The target is the ATP synthase epsilon chain from Alphaproteobacteria.

Target sequence: MSDTTNLEIVTPSMVLVSEPVEMVVVPGADGQIGALPRHSKVMSTLDRGIVNIYNDSKISSRVMIDGGIVEINENSVVILAERAEKLDKVNKQILEEKLLDLKAQQNDTDPNISSLAAKNSSFLSAVLENIE

Starting nanobody (VHH), numbered sequentially along the chain: EVQLVESGGGLVQPGGSLRLSCAASGYTVSDWSTGWYRQAPGKGREFVAAIYPPGIIFYADSVKGRFTISRDNSKNTVYLQMNSLRAEDTAVYYCAASRGFRIDTGYWGQGTQVTVSS

Modelled complex:
């Protein structure tokens, strides 16, 4: 019997990951948190960082997030993220095109647009740095 | 039985404001996740704003800085204050709620029309 917990990584608009996993490690505000089956209940805010998903005793996939919350229960882990990107199956050219568009928006005269574009650009740059 | 009833929609000029209300029954708004979604004609439903326990709030990039989600626990109601409205904000606005973080798999209201037109 493999001992697994049910992992969901969601944004308010979509489910990015929904699968049983052996372990997941999340970038909690006070440090990394390892979530295993039968973990005690925890709720924590998350920093920008990589969620490492473990199967077959190794990292099977990675998801970059930018802010969020984790709720860990005995049989489940639910990560709600404001921004999330899978690192394993991304099209680098598409992300680079998005980054160019965001960098152009940083020059917008509306400070709400330029400030938001800077935040999105920073996140996407971090994603691109980690897909290798 | 969980029920969500939206109100406050209407016709407004660009640059104007509206406040939407989502009156909830069958659950306590402070204990569940509640969000606003919208659907423009010919488009898919899109996320607008959500408030999660214990009061964490997310906004879609397109409304950040203009819209504010809040809740009133004494009235068991979630609000969406919409300022600086634009034509692209025209849509049917839906309130949705769930016990967990996946609001879109939970309960939905019937929607309220918001039209931004000069």

All structures here are computed, and every statement about binding is a prediction from those models, not a measurement.

The first variant carries p.Phe58Tyr in the nanobody's CDR2, where the phenylalanine rests against target residues Pro12, Leu80, Ala81 and Glu82. It outperforms the starting design in silico and becomes the baseline, the best design so far and the parent of the next variant. Tyrosine touches the same residues, so the contacts do not explain the gain. Its hydroxyl may suit the polar edge of the patch near Glu82, while the ring preserves the packing.

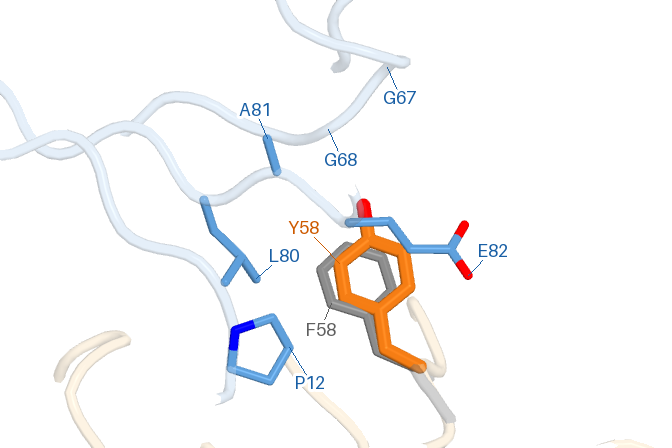
Close-up of p.Phe58Tyr with the old side chain in gray, the new one in orange and target residues, including Pro12, Leu80, Ala81 and Glu82, in blue. Dashes in these pictures mark polar contacts in a single prediction; the text counts only contacts that most of the models share.

In CDR3, p.Phe101Arg replaces a ring that lies on the target's strand residues Ile69, Glu71, Val78 and Leu80. Predicted binding is sharply reduced, and the model cannot place the nanobody with confidence. Although arginine could in principle pair with Glu71, the rest of this surface is hydrophobic and probably accommodates a charge poorly.

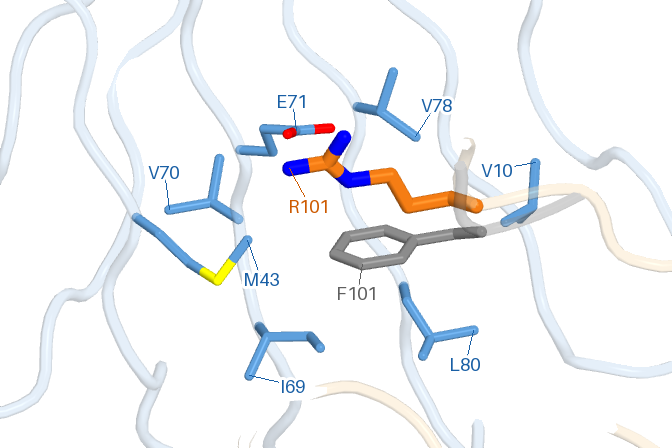
p.Phe101Arg overlaid on the baseline pose, with target Ile69, Glu71, Val78 and Leu80.

The mutation p.Phe101Leu exchanges the same ring, with the same partners, for a smaller aliphatic side chain. Predicted binding is improved, and the baseline now includes Leu101. Leucine keeps the contacts of the phenylalanine. Elsewhere, the nanobody's Tyr52 gains target Ile69 and its Arg102 loses Val15. A more compact hydrophobic group may let the neighboring loops settle better onto the strands.

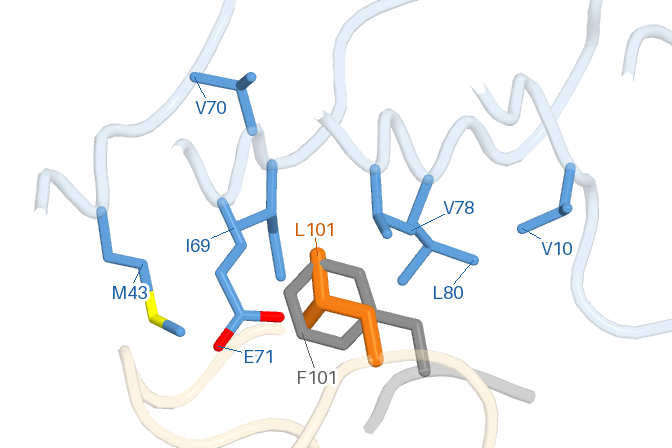
p.Phe101Leu beside target Ile69, Glu71, Val78 and Leu80.

Back in CDR2, p.Tyr58Met puts a flexible chain in place of the ring that covers target Pro12, Leu80, Ala81 and Glu82. The variant underperforms the baseline in silico. Methionine keeps Leu80 and Glu82 and reaches Ile69, but gives up Pro12 and Ala81. The nanobody's Ile56 picks up target Thr45, while Leu101 comes off Leu80. A flat ring probably spans Pro12 and Leu80 better than a narrow chain can.

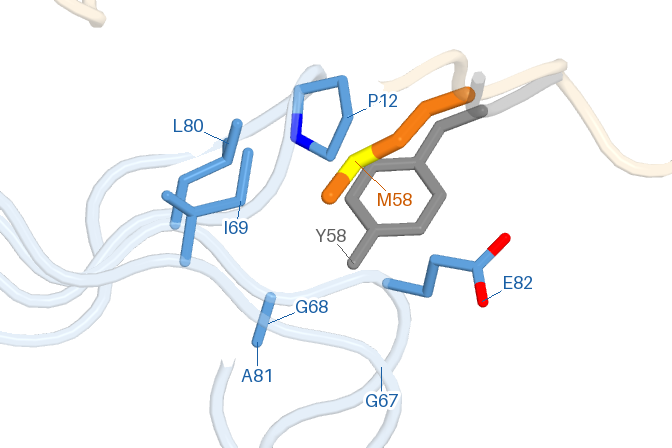
p.Tyr58Met among target Pro12, Ile69, Leu80, Ala81 and Glu82.

One variant combines p.Ile56Val in CDR2 with p.Gly100Arg in CDR3. In the baseline, Ile56 sits against target Ile69, and Gly100 only grazes Glu71. Together the mutations reduce predicted binding. Val56 still meets Ile69, and Arg100 both leans on Glu71 and forms a salt bridge with it, so an added charge pair does not guarantee a gain. The cost could come from the shorter side chain at 56 or from losing glycine's backbone freedom, and this variant cannot separate the two.

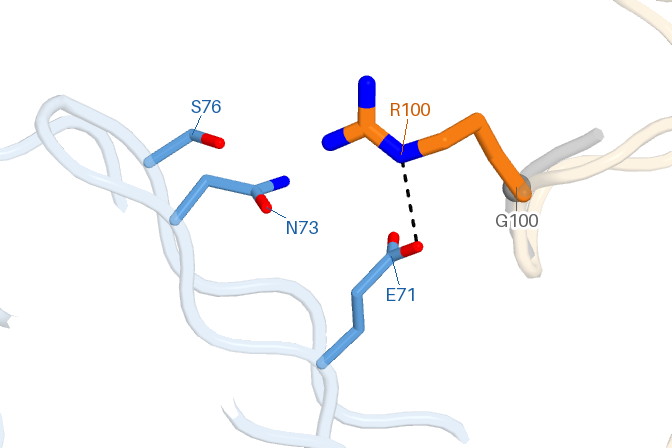
p.Gly100Arg with target Glu71, Asn73 and Ser76.

The pair p.Tyr52Gln and p.Gly100Ile alters the CDR2 tyrosine that contacts target Ile69 and Leu80, along with the glycine at the edge of Glu71. This variant underperforms by a wide margin in silico and yields no reliable complex. Glutamine takes an aromatic surface away from hydrophobic partners, and a beta-branched isoleucine may strain CDR3. Either could be responsible.

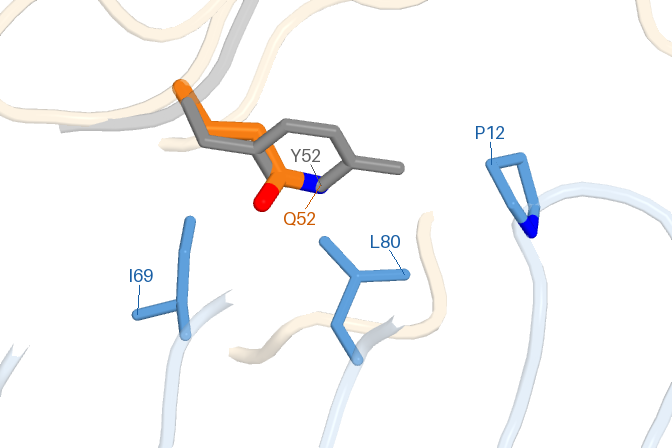
p.Tyr52Gln overlaid on the baseline pose, with target Pro12, Ile69 and Leu80.

The CDR3 residue Arg102 forms a salt bridge with target Glu8 and lies along Val10, and p.Arg102Asn makes it short and neutral. Predicted binding is greatly reduced, leaving the nanobody's position uncertain. Asparagine has no charge to offer Glu8 and little aliphatic surface for Val10, so it probably fails at both of the arginine's jobs.

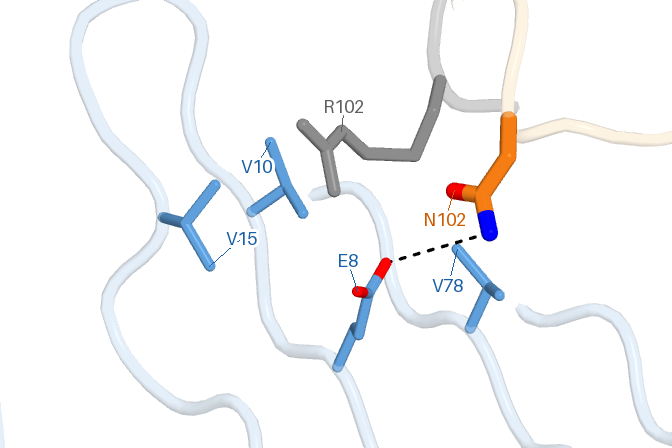
p.Arg102Asn near target Glu8, Val10, Val15 and Val78.

With p.Gly100Gln, the glycine that brushes target Glu71 is mutated on its own. The variant falls far below the baseline in silico, and no dependable binding mode emerges. Since glycine makes so little contact, lost packing is an unlikely cause. CDR3 may instead need its flexibility or small size to position Leu101 and Arg102, which would also fit both double variants that replace it.

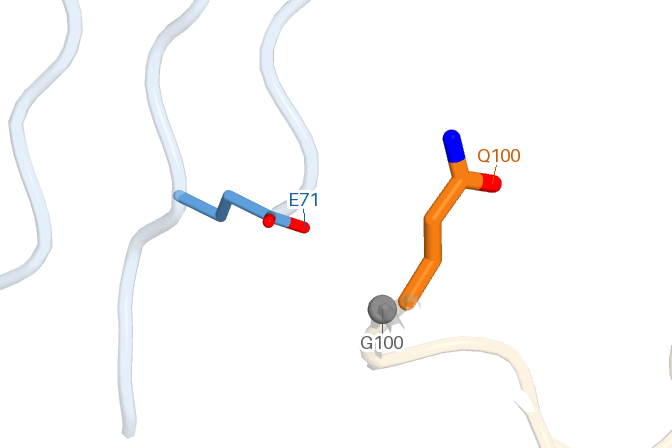
p.Gly100Gln next to target Glu71.

Another variant joins p.Pro54Glu in CDR2 to p.Leu101Phe in CDR3. Pro54 touches target Ile69, and Leu101 covers Ile69, Glu71, Val78 and Leu80. Predicted binding drops steeply, and the model settles on no clear arrangement. Phe101 is less favorable than leucine but supports a modeled complex in the earlier designs, which casts suspicion on a carboxylate beside hydrophobic Ile69. Glu54 is not tested alone, so this remains an inference.

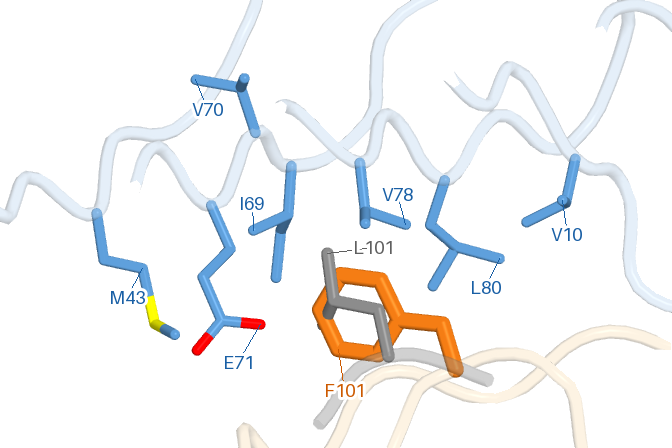
p.Leu101Phe with target Ile69, Glu71, Val78 and Leu80.

The mutation p.Arg102Ile substitutes a purely hydrophobic side chain for the arginine that engages target Glu8 and Val10. It strongly underperforms in silico, with no trustworthy placement on the target. Isoleucine might suit Val10, but it cannot pair with Glu8. Taken with the asparagine variant, this suggests that the position needs arginine's positive charge, its reach, or both.

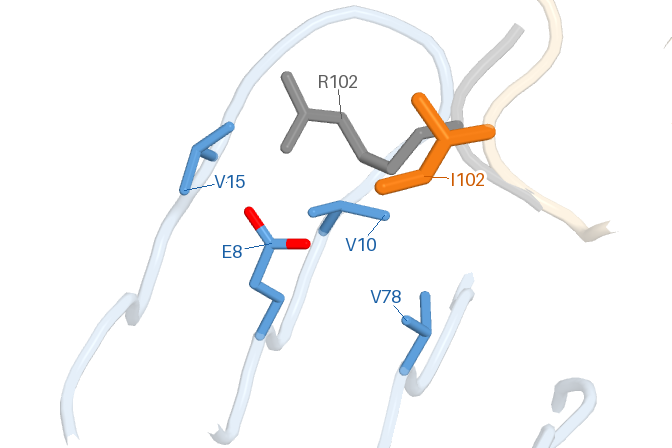
p.Arg102Ile near target Glu8, Val10, Val15 and Val78.

In CDR2, p.Pro53Val replaces a proline that makes only marginal contact with target Met43. The variant outperforms the baseline in silico and takes its place. Valine packs against Met43, and the neighboring Tyr52 now reaches target Pro12. The likely benefit is a better hydrophobic fit to the methionine, perhaps helped by freeing the backbone from the proline ring.

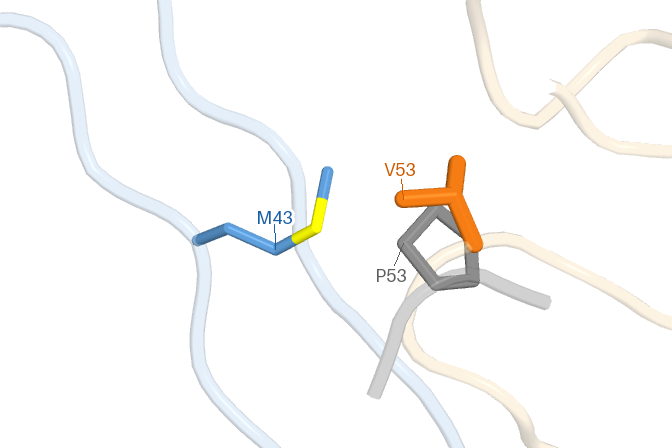
p.Pro53Val facing target Met43.

Tyr52, which now lies across target Pro12 and Leu80, is the site of p.Tyr52Leu. Predicted binding is much reduced, and the complex is no longer modeled with confidence. Leucine is hydrophobic, so that property alone is evidently not enough. The length and flat face of the tyrosine, or possibly its hydroxyl, seem to matter.

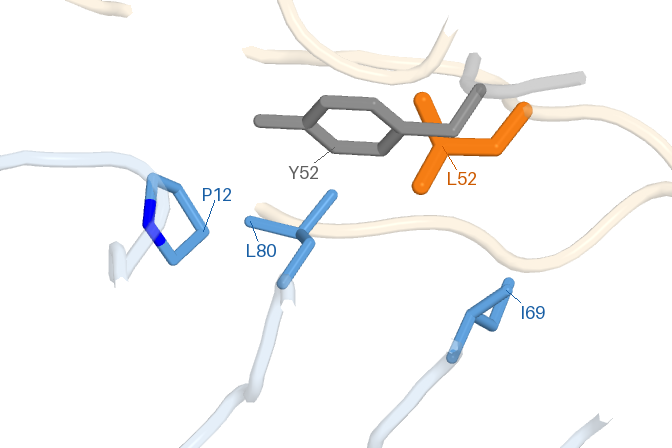
p.Tyr52Leu with target Pro12, Ile69 and Leu80.

The mutation p.Leu101Ile moves a branch point in the CDR3 side chain that rests on target Ile69, Glu71, Val78 and Leu80. This isomer underperforms in silico. Isoleucine keeps the same partners and the nanobody's Arg102 gains Val78, but framework Phe47 loses target Ser13 and Tyr52 loses Pro12. Branching next to the backbone may shift the nanobody enough to loosen its hold on the Pro12 loop.

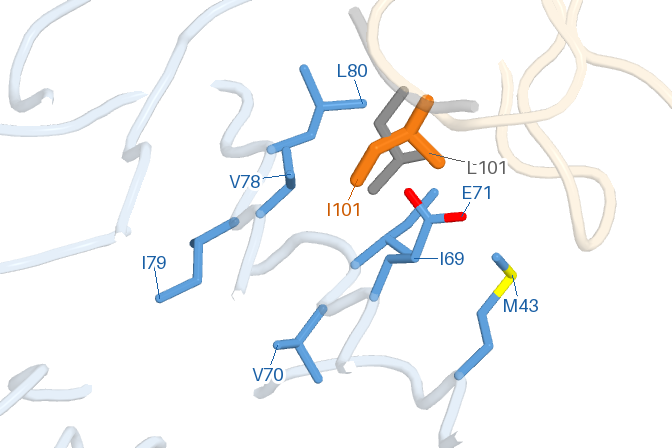
p.Leu101Ile beside target Ile69, Glu71, Val78 and Leu80.

Two CDR2 mutations come together in p.Pro54Gly and p.Tyr59Ser. Pro54 rests on target Ile69, whereas Tyr59 has no consistent partner on the target. Predicted binding is improved, and both mutations pass into the baseline. Gly54 makes no lasting contact and Ser59 only skims Glu82, so direct packing does not account for the result. A more relaxed CDR2 conformation is one possibility, but neither mutation can be credited individually.

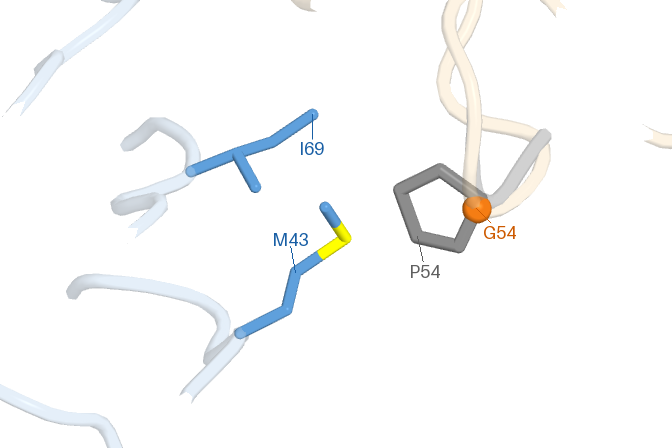
p.Pro54Gly near target Met43 and Ile69.

The combination of p.Ile56Gly and p.Tyr58Asp changes the isoleucine on target Ile69 and the tyrosine that now touches Pro12, Leu80 and Glu82. The variant underperforms heavily in silico and has no well-defined position on the target. Both mutations remove hydrophobic surface, and the aspartate would also bring a negative charge close to Glu82. How much each contributes is unknown.

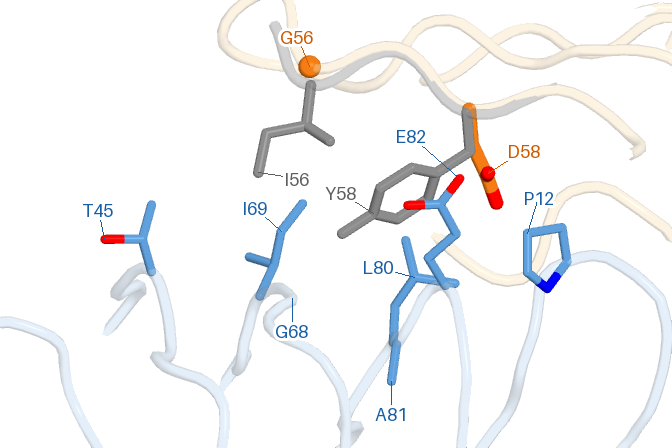
p.Tyr58Asp and p.Ile56Gly overlaid on the baseline pose, with target Pro12, Ile69, Leu80 and Glu82.

Alone, p.Tyr58Asn puts a small neutral amide where the ring meets target Pro12, Leu80 and Glu82. Predicted binding is again reduced by a large amount, without a convincing modeled complex. Charge repulsion cannot be the cause here, which points to the missing ring. The variants at 58 are consistent with a need for broad hydrophobic coverage, with polarity welcome as an addition to it.

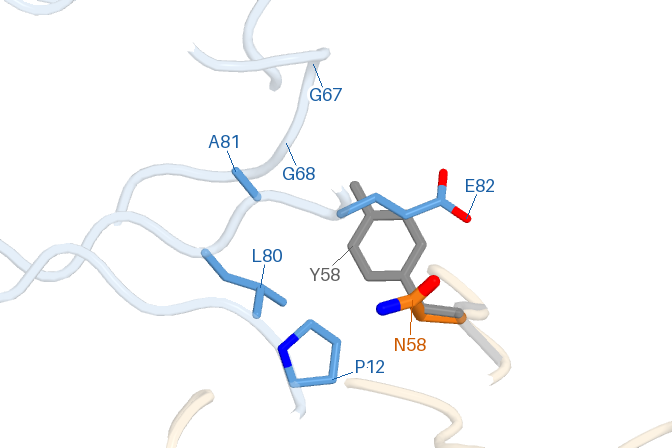
p.Tyr58Asn overlaid on the baseline pose, with target Pro12, Leu80, Ala81 and Glu82.

The mutation p.Tyr52Glu swaps the other CDR2 ring on target Pro12 and Leu80 for an acidic side chain. In silico it does far worse than the baseline, and the model finds no secure way to seat it. Glutamate would probably pay to shed water against these nonpolar residues. Like leucine and glutamine, it also lacks the aromatic face that this position appears to need.

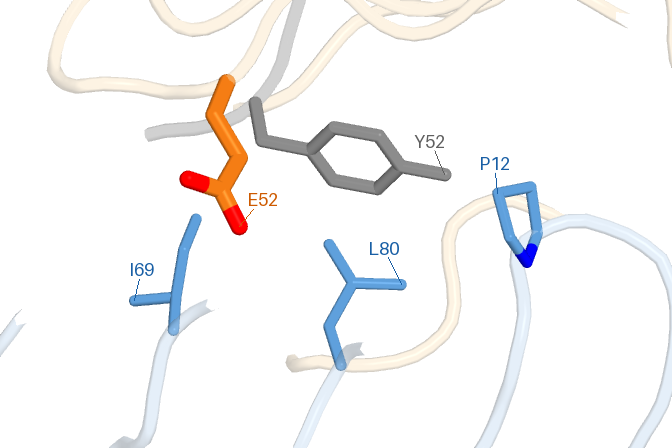
p.Tyr52Glu overlaid on the baseline pose, with target Pro12, Ile69 and Leu80.

With p.Leu101Met, an unbranched chain replaces the leucine, which in this baseline contacts target Ile69, Val78 and Leu80. Predicted binding is greatly reduced. Methionine still touches the same residues, and the one contact lost is between the nanobody's Val53 and target Met43, which hardly explains so large a drop. A longer, more flexible side chain may fit the patch less precisely than leucine does.

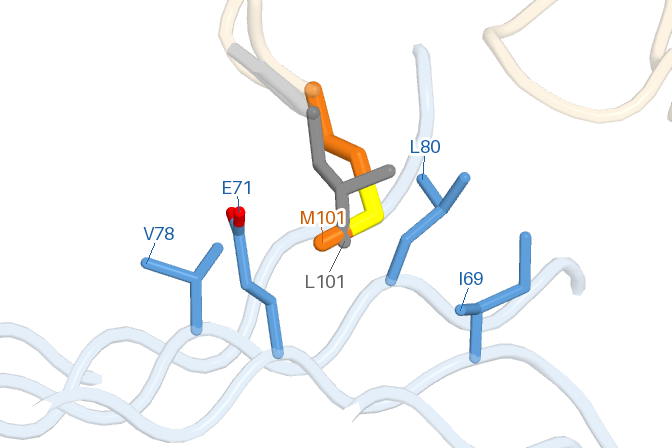
p.Leu101Met beside target Ile69, Glu71, Val78 and Leu80.

The best design overall carries p.Pro53Val, p.Pro54Gly, p.Phe58Tyr, p.Tyr59Ser and p.Phe101Leu. It far outperforms the starting nanobody in silico, and its interface is predicted with confidence.

Final sequence: EVQLVESGGGLVQPGGSLRLSCAASGYTVSDWSTGWYRQAPGKGREFVAAIYVGGIIYSADSVKGRFTISRDNSKNTVYLQMNSLRAEDTAVYYCAASRGLRIDTGYWGQGTQVTVSS

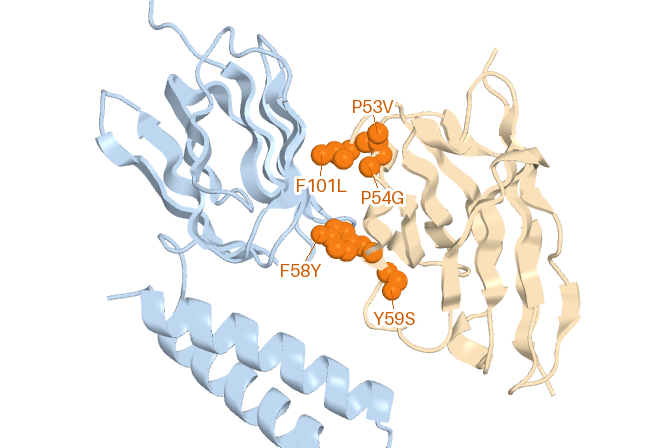
The whole final complex, with the target in pale blue, the nanobody in pale orange and the side chains that differ from the start as orange spheres.

Against this target, the predictions favor close-fitting coverage of the hydrophobic surface formed by Ile69, Val78, Leu80 and the loop residue Pro12. The nanobody's Tyr52 and Tyr58 both lie on Pro12 and Leu80, and every variant that removes either ring does worse. At 58, tyrosine is preferred to phenylalanine. At 101, shape appears to matter as much as hydrophobicity, since leucine beats phenylalanine, isoleucine and methionine. Valine at 53 adds packing on target Met43, and Ile56 contacts Ile69, though its value is never isolated. Gly54 and Ser59 are favored as a pair.

Around this core, the models favor a long, positively charged side chain at 102, where arginine pairs with target Glu8 and lies along Val10, and they favor keeping glycine at 100. The framework also takes part, although none of these positions is varied. Its Phe47 rests on target Pro12 and Ser13, Asp61 hydrogen-bonds to Asn120, Lys64 forms a salt bridge with Glu82 despite the nearby positive charge of Arg83, and both Asp61 and Lys64 touch the helix residue Leu116.

The predictions argue against charged or small polar side chains on the hydrophobic surface, neutral replacements for Arg102, and bulky residues at 100, even one that can form a salt bridge with target Glu71.